# Supplementary Note: A Three-Helix Minibinder on Restriction Endonuclease Subunit S

## The site and the starting design

The most distinctive feature of this site is a tyrosine on an exposed helix, ringed by other aromatic and aliphatic side chains. The target is a bacterial restriction endonuclease subunit S, possibly only one domain of it.

Target sequence: MSVWKKVKLGASCTKIGSGATPKGGATVYTNNGTSFIRSQNVYNLYFDYNGLTYISEEAADKLKGVSVLENDILLNITGDSVARTCIVPKAILPARVNQHVAIIRAKSELLNQRFLNYYLASPAMQVYMLNLT

The tyrosine is Tyr119. Phe115 and Tyr118 lie beside it, a strand edge runs past through Lys6, Val7 and Lys8, and a second greasy patch forms around Ile16, Ile77 and Ile104. The binder is a 70-residue minibinder.

Starting design: MLSKKDKKRAEKILEFLEKAELEFDKLSPEANKKMRQLSRFSPDDDSEEAKKLRAEFEEKADKLARKTIR

The predicted pose of the binder on its target:
Amino acid sequence: MSVWKKVKLGASCTKIGSGATPKGGATVYTNNGTSFIRSQNVYNLYFDYNGLTYISEEAADKLKGVSVLENDILLNITGDSVARTCIVPKAILPARVNQHVAIIRAKSELLNQRFLNYYLASPAMQVYMLNLT
Amino acid sequence: MLSKKDKKRAEKILEFLEKAELEFDKLSPEANKKMRQLSRFSPDDDSEEAKKLRAEFEEKADKLARKTIR
Repeated sequence: MSVWKKVKLGASCTKIGSGATPKGGATVYTNNGTSFIRSQNVYNLYFDYNGLTYISEEAADKLKGVSVLENDILLNITGDSVARTCIVPKAILPARVNQHVAIIRAKSELLNQRFLNYYLASPAMQVYMLNLT
Repeated sequence: MLSKKDKKRAEKILEFLEKAELEFDKLSPEANKKMRQLSRFSPDDDSEEAKKLRAEFEEKADKLARKTIR
């Protein structure tokens, strides 16, 4: 029987934060390159490849602070899709996120990342996050 | 462009995530083994094994969430 105790989520993660949109207008968007994830790509427990955009290496280098790593949780924090959340597919890395998507990265020795994703996607958490004002 | 309301809600979500206290520490060794087994299935895998494992963890997670936000 495991010992049950409270864990502070912020202290148990190496990353909690949203991204940014690269400056430079349409020229930063390319047909291939670094994946640029927007809220439309994130659904509960799955990633939607429709409309996935890409940015140049130059633009991606300016966004290193919002780099997506393997097993990251993506969470929508603005708009009509708030609270949708999934783990990023490995196949689309390297990637960056815009300001509408947050990255959540647990310390593996403290929290199981996939279980954290189920927690965030749970009905109770979904209702809670949607109703924050 | 974010509305004032959207920006405020986003800030509250991030603040909640930073400050939330979850009532679990680590999955047991058995639960971790099951989670590793589950991670090998694609999200849309509808095998009986995948569905059973998924349902088990979905239920555990929701029970935890209800405790956390009460």

Binder helix 1 lies along the Ile16 and Ile77 patch, the short strand after it pairs with the target's Lys6 to Lys8 edge, and helices 2 and 3 cover the aromatic helix. Structures and outcomes alike are computed; no measured affinity stands behind any ranking here. Each trial is compared with the template, the best design up to that point.

## Strand edge and the Ile77 patch

Trial 1 makes the replacements E21F, in the binder's strand, and L64S, in helix 3. The pair ranks about the same as the template, which stays. Glu21 forms a salt bridge with target Lys6 and lies against Lys8; Phe21 gives up the charge pairing but still covers both lysines. Ser64 keeps Tyr119 and loses Phe115. The retained contact with the lysines may offset the lost salt bridge.

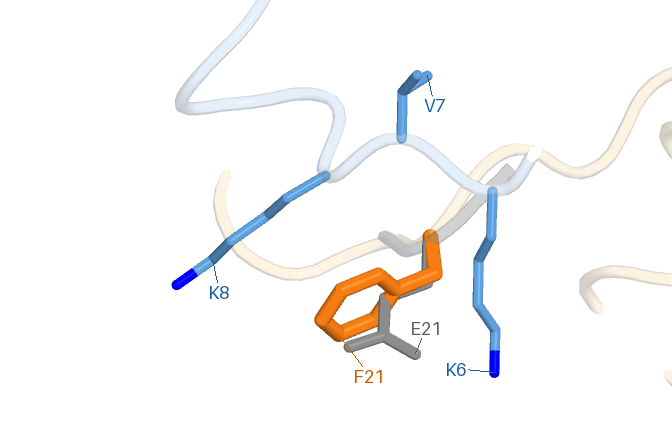
Close-up of E21F, with the old side chain in gray, the new one in orange and target residues Lys6, Val7 and Lys8 in blue. These views use one predicted model apiece and draw its polar contacts as dashes; the discussion ignores those that don't recur across predictions.

Trial 2 combines A10W, in helix 1, with T68V, near the end of helix 3. It is predicted to bind worse, and the template stays. Ala10 touches target Ile77; Trp10 keeps that contact and adds Ala102. Thr68 hydrogen-bonds to Tyr119, whereas Val68 only grazes it. Valine's side chain cannot hydrogen-bond, which may explain part of the loss, though the trial does not separate the two replacements.

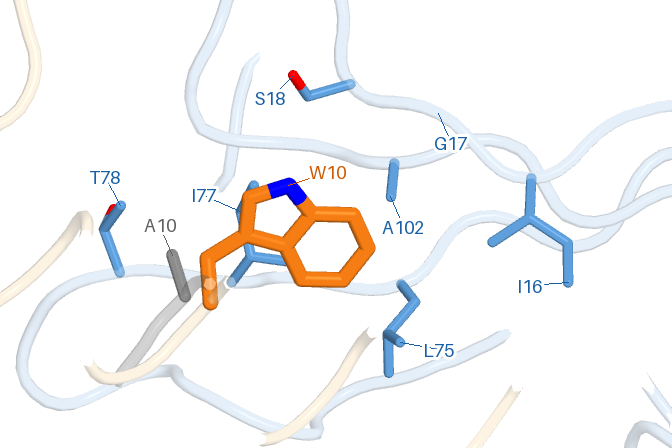
Close-up of A10W near target residues Ile16, Gly17, Ser18, Leu75, Ile77, Thr78 and Ala102.

Trial 3 pairs A10I with F16L, both in helix 1. This design also ranks worse, so the template is unchanged. Ile10 holds Ile77 and reaches Trp4, while Leu16 still meets Met125 and Tyr128, as Phe16 does. The binder as a whole moves, however: Leu2 leaves Thr78 and His100, and Asp6 loses its hydrogen bond to the backbone of Gly79. The bulkier Ile10 may contribute to that movement.

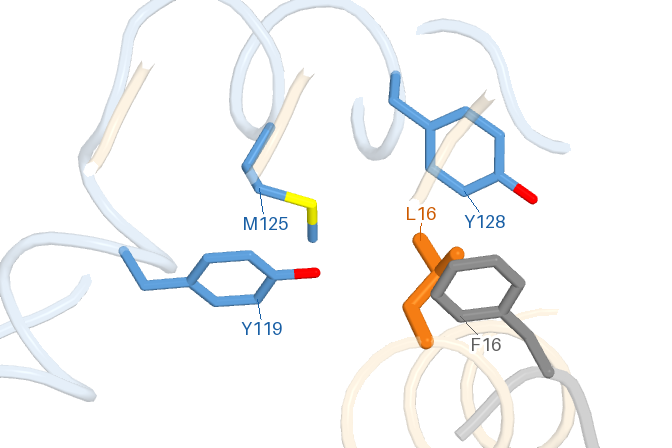
Close-up of F16L, the old binder laid onto the new pose, with target residues Tyr119, Met125 and Tyr128.

## The end of helix 3 and its neighbors

Trial 4 changes three positions late in helix 3: D62Q, T68S and I69V. The complex is predicted to be strongly destabilized, and the template stays. In the template, Asp62 meets Ser122 and Pro123 and hydrogen-bonds to the backbone of Ala124, Thr68 bonds to Tyr119, and Ile69 covers Ala124 and Tyr128. After replacement, none of the three holds a lasting contact with the target, and the binder shifts. The helix end seems to have come away as a unit, so the loss cannot be assigned to one residue.

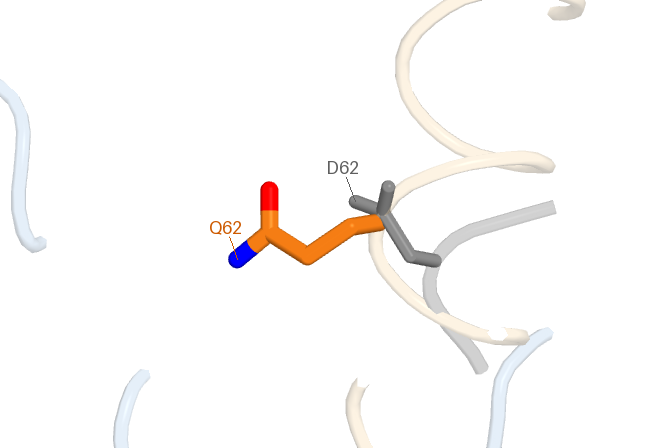
Close-up of D62Q, the old binder laid onto the new pose, with no target residue close enough to be drawn.

Trial 5 tests L14I, in helix 1, with F57W, in helix 3. It ranks worse than the template, which is kept. Leu14 sits on Ile77, and Ile14 turns to Ile16 instead. Phe57 spans Phe115 and Tyr118, but Trp57 retains only Phe115. Phe24 also loses its backbone pairing with Lys5. Tryptophan's extra bulk may suit this spot poorly, but the effects of the two replacements remain unseparated.

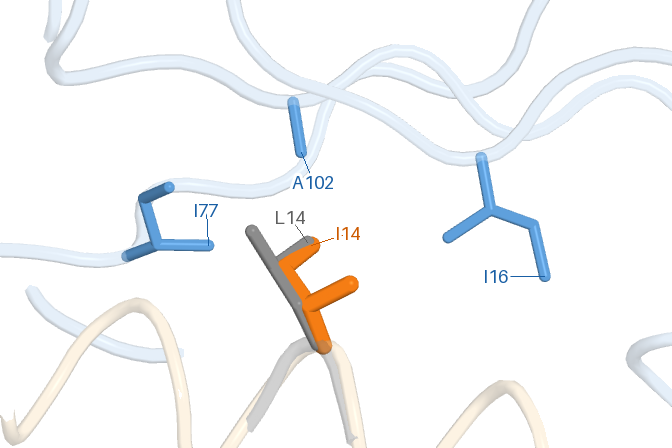
Close-up of L14I near target residues Ile16, Ile77 and Ala102.

Trial 6 places L64F and T68L together in helix 3. The result is predicted to bind worse, and the template stands. Leu64 touches Phe115 and Tyr119; Phe64 keeps the first, drops the second and reaches Trp4. Leu68 has only marginal contact with Tyr119 and Met125, and the hydrogen bond from Thr68 is gone. As with valine at this position, a purely nonpolar side chain cannot replace that bond.

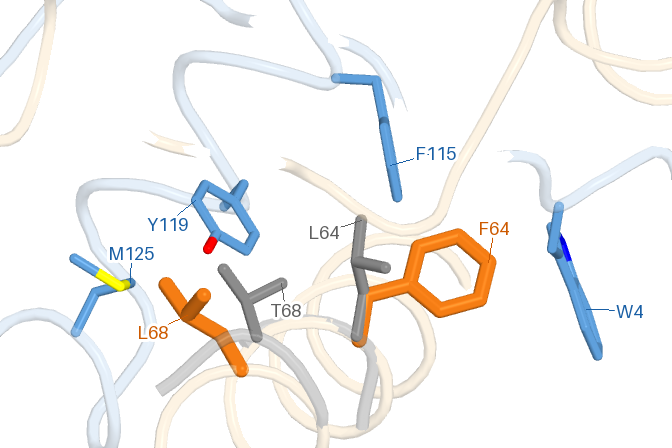
Close-up of L64F and T68L near target residues Trp4, Phe115, Tyr119 and Met125.

## Helix cores and the N-terminal loop contact

Trial 7 introduces L17F, in helix 1, and A65M, in helix 3. Its ranking is far worse, and the template remains. Leu17 meets Leu9, Ile16 and Ile104; Phe17 keeps them all and adds Leu75 and Leu120. Ala65 lies against Tyr119 and Met125, while Met65 trades Met125 for Phe115 and Tyr118. More contact does not bring a better prediction here, perhaps because larger side chains crowd a close-fitting interface.

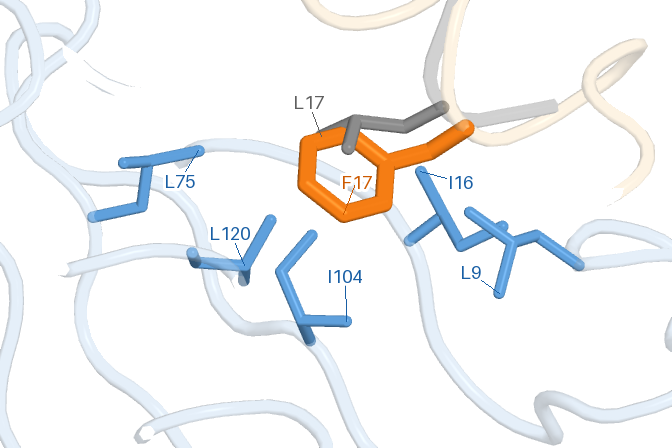
Close-up of L17F near target residues Leu9, Ile16, Leu75, Ile104 and Leu120.

Trial 8 joins D25I, in the loop after the binder's strand, to A65L, in helix 3. The complex is again predicted to be much less stable, and the template is retained. Asp25 has slight contact with Val3 and Lys5, whereas Ile25 covers Ser2, Val3 and Trp4. Leu65 keeps Tyr119 and Met125 and adds Ala124, yet neighboring Thr68 and Ile69 lose contacts with Tyr119 and Ala124. Added bulk at position 65 may disturb these neighbors.

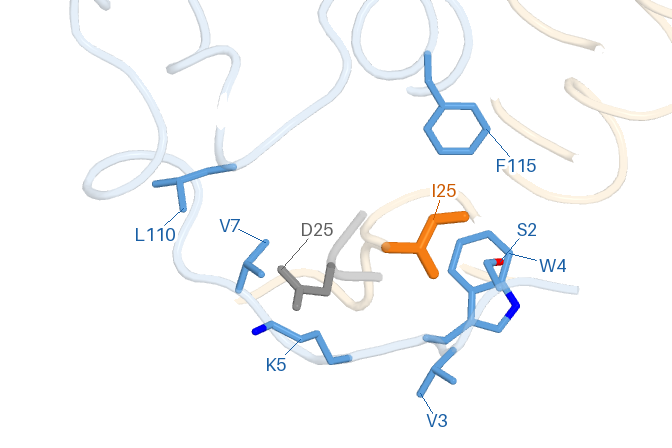
Close-up of D25I near target residues Ser2, Val3, Trp4, Lys5, Val7, Leu110 and Phe115.

## The turn from Tyr118 to Ala124

Trial 9 replaces two acidic residues of helix 3, through E58M and D62Q. It is predicted to bind better than the template and becomes the new one. Glu58 rests on Tyr118; Met58 keeps that contact and extends to Leu45. Gln62 preserves Asp62's contact with Pro123 and its hydrogen bond to the backbone of Ala124, without the charge. A nonpolar methionine plausibly suits Tyr118 and Leu45 better than a carboxylate, though the gain belongs to the pair.

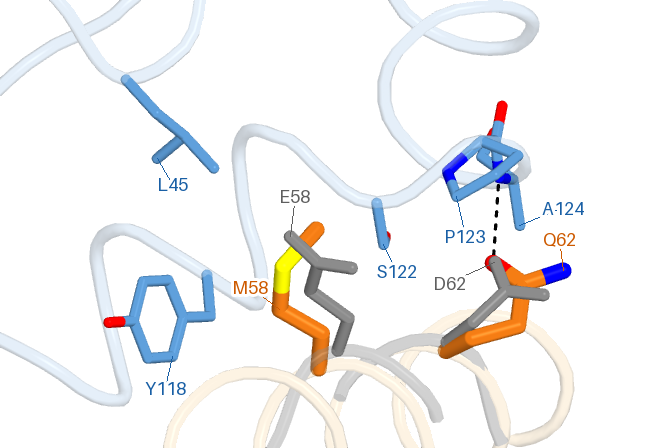
Close-up of D62Q and E58M near target residues Leu45, Tyr118, Ser122, Pro123 and Ala124.

Trial 10 brings L17I, in helix 1, and A61V, in helix 3, into this new template. The design ranks far worse and is not carried forward. Ile17 keeps Ile16 and Ile104 but exchanges Leu9 for Leu120, and Val61 touches the same Phe115, Tyr118 and Tyr119 as Ala61. These contacts hardly account for so large a drop. Elsewhere, hydrogen bonds from Asp25 to Ser2 and from Ser39 to Asn112 disappear, which may matter.

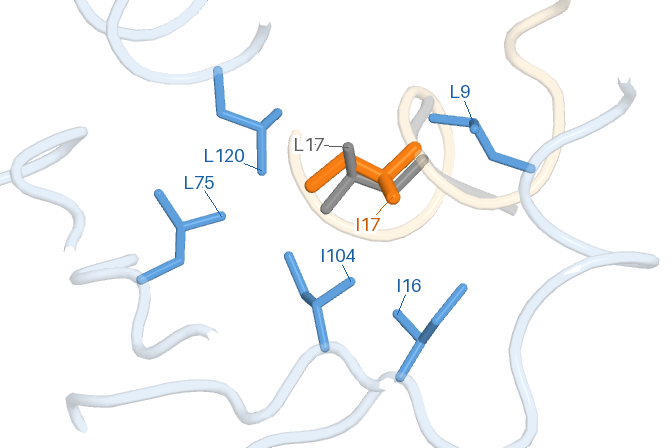
Close-up of L17I near target residues Leu9, Ile16, Leu75, Ile104 and Leu120.

Trial 11 tries D25I again, now with M58P in helix 3. It is predicted to bind worse, leaving the template in place. Asp25 now hydrogen-bonds to Ser2 and touches Trp4; Ile25 retains only Trp4. Pro58 keeps Leu45 and gains Ala121 and Ser122, but loses Tyr118. Proline generally fits poorly inside a helix, a likely handicap here, although the two replacements are not told apart.

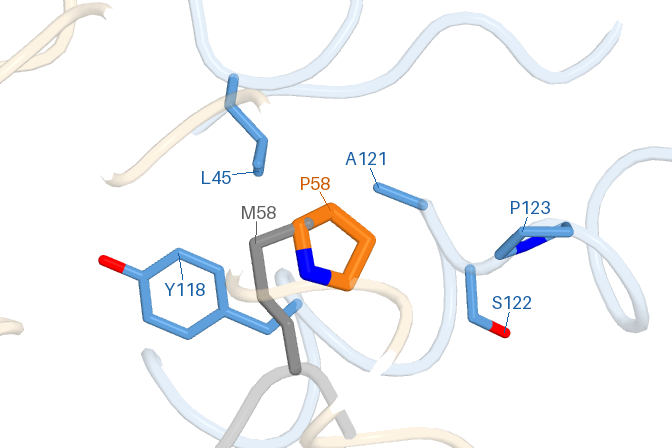
Close-up of M58P near target residues Leu45, Tyr118, Ala121, Ser122 and Pro123.

## Leu9, Tyr46 and the lysine edge

Trial 12 consists of A20V, where helix 1 gives way to the strand, and D44R, in the loop before helix 3. The pair ranks better and becomes the template. Val20 keeps both the backbone pairing and the side-chain contact with Leu9. Asp44 has no lasting contact, while Arg44 lies against Tyr46. Arginine's greater length may help by reaching that ring, but the valine could equally contribute.

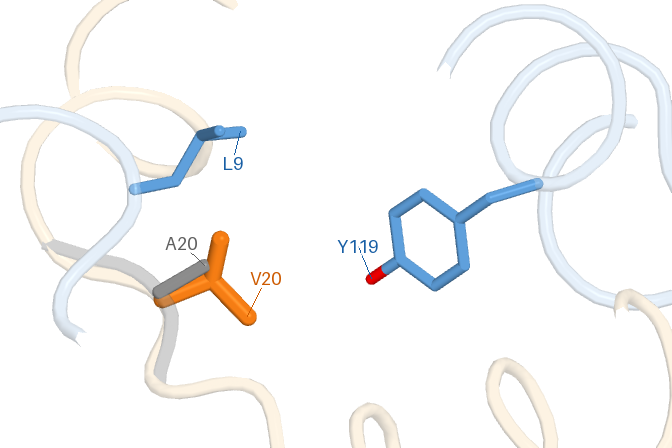
Close-up of A20V near target residues Leu9 and Tyr119.

Trial 13 sets A61S beside Q62K, both in helix 3. A far worse ranking follows, and the template is kept. Ala61 touches Phe115 and Tyr118; Ser61 leaves both and comes only slightly near Pro123. Lys62 keeps Pro123 but loses Ala124 and the hydrogen bond to its backbone. A polar serine is probably a poor match for the aromatic pair, though Lys62 may share the blame.

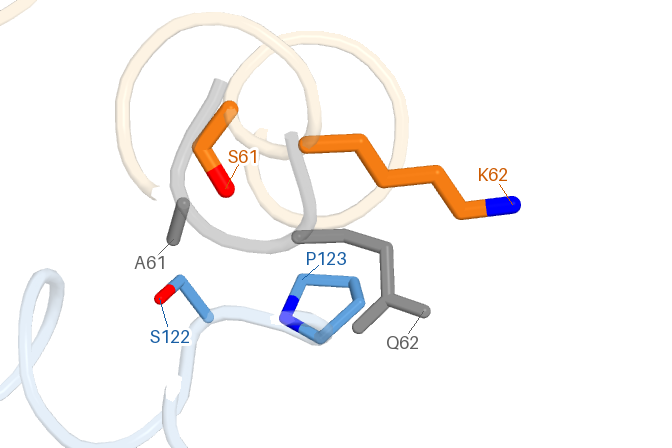
Close-up of A61S and Q62K, the old binder laid onto the new pose, with target residues Ser122 and Pro123.

Trial 14 couples E21K, in the strand, with N32T, in helix 2. The complex is predicted to be heavily destabilized, so the template does not change. Glu21 lies on Lys6, whereas Lys21 swings to Ser12 and Ile16 as the binder shifts. Thr32 loses Asn32's hydrogen bond to Asn112. A positive charge brought to an edge lined by Lys6 and Lys8 would be expected to meet repulsion.

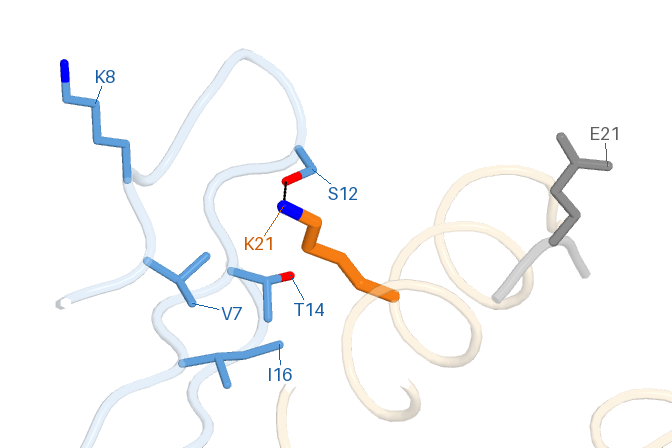
Close-up of E21K, the old binder laid onto the new pose, with target residues Val7, Lys8, Ser12, Thr14 and Ile16.

## Ile16, Trp4 and the strand ends

Trial 15 shortens one side chain and removes an aromatic ring, with L17V in helix 1 and F24L in the loop after the strand. It ranks about the same, and the template stays. Val17 gives up Leu9 but keeps Ile16 and Ile104, while Leu24 holds Leu111 and Phe115 just as Phe24 does. Similar nonpolar contacts fit the unchanged ranking.

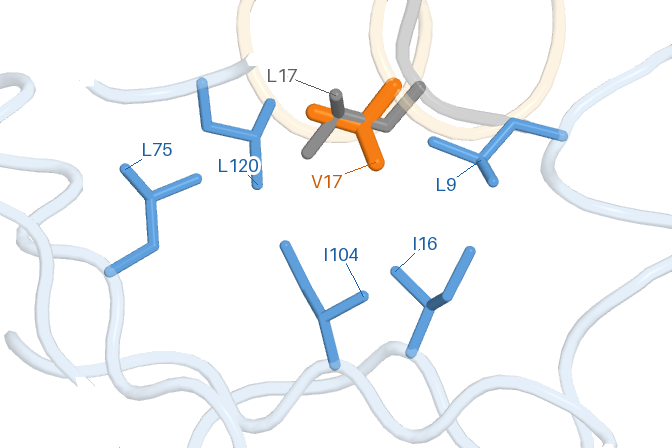
Close-up of L17V near target residues Leu9, Ile16, Leu75, Ile104 and Leu120.

Trial 16 alters three places: E18K in helix 1, E23P in the strand and I69V in helix 3. This design is predicted to bind better and replaces the template. Lys18 retains the backbone pairing with Gly10 and the contact with Ile16. Pro23 moves from Lys6 to Trp4, and Val69 keeps Ala124 and Tyr128 while adding Met125. Nonpolar proline may suit tryptophan better than glutamate does, but no single replacement can claim the gain.

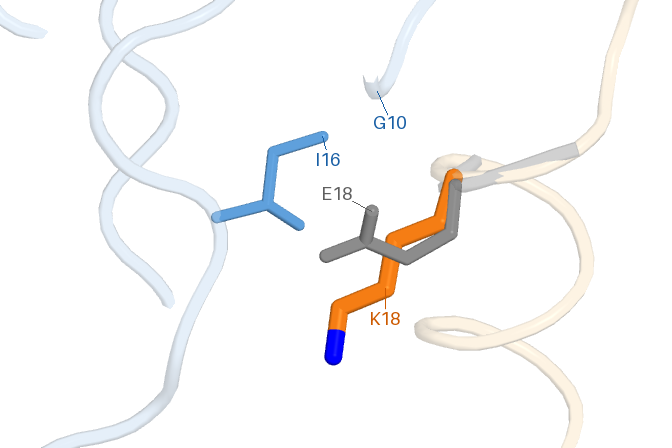
Close-up of E18K near target residues Gly10 and Ile16.

## The final design

The design from trial 16 is the overall best, predicted to bind far better than the starting design. It carries E18K, A20V, E23P, D44R, E58M, D62Q and I69V.

Final design: MLSKKDKKRAEKILEFLKKVELPFDKLSPEANKKMRQLSRFSPRDDSEEAKKLRAEFMEKAQKLARKTVR

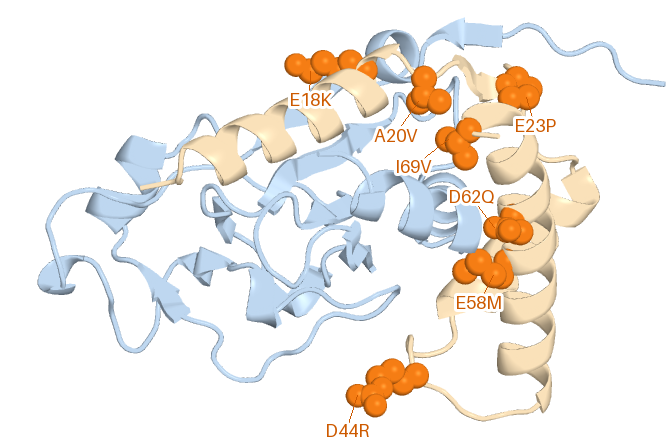
The whole final complex, with the target in pale blue, the binder in pale orange and the side chains that differ from the start as orange spheres.

## What this target wants from a binder

The predictions favor a nonpolar helix 3 face against Phe115, Tyr118 and Tyr119. Small alanines seem best kept at positions 61 and 65: every larger or polar substitute there falls in a far worse design, always alongside another replacement. Position 58 favors methionine over proline. Threonine at 68 is worth keeping for its hydrogen bond to Tyr119, since serine, valine and leucine all appear in losing trials, again never alone. Position 62 favors glutamine, which can bond to the backbone of Ala124; lysine there loses that bond.

Along helix 1, position 10 favors alanine over tryptophan or isoleucine. Position 17 wants a modest aliphatic side chain: leucine serves, valine appears tolerated, and phenylalanine and isoleucine occur in much weaker designs, for reasons the contacts leave unclear.

At the strand edge, backbone pairing with Lys5, Val7 and Leu9 runs through the final design. Position 21, facing Lys6, should avoid a positive charge, while glutamate or phenylalanine appears acceptable. Proline at 23 against Trp4 and arginine at 44 against Tyr46 both belong to improved designs, although neither is tested alone. Isoleucine at 25 is best avoided on present evidence, and Asn32 is a sensible residue to keep for its hydrogen bond to Asn112.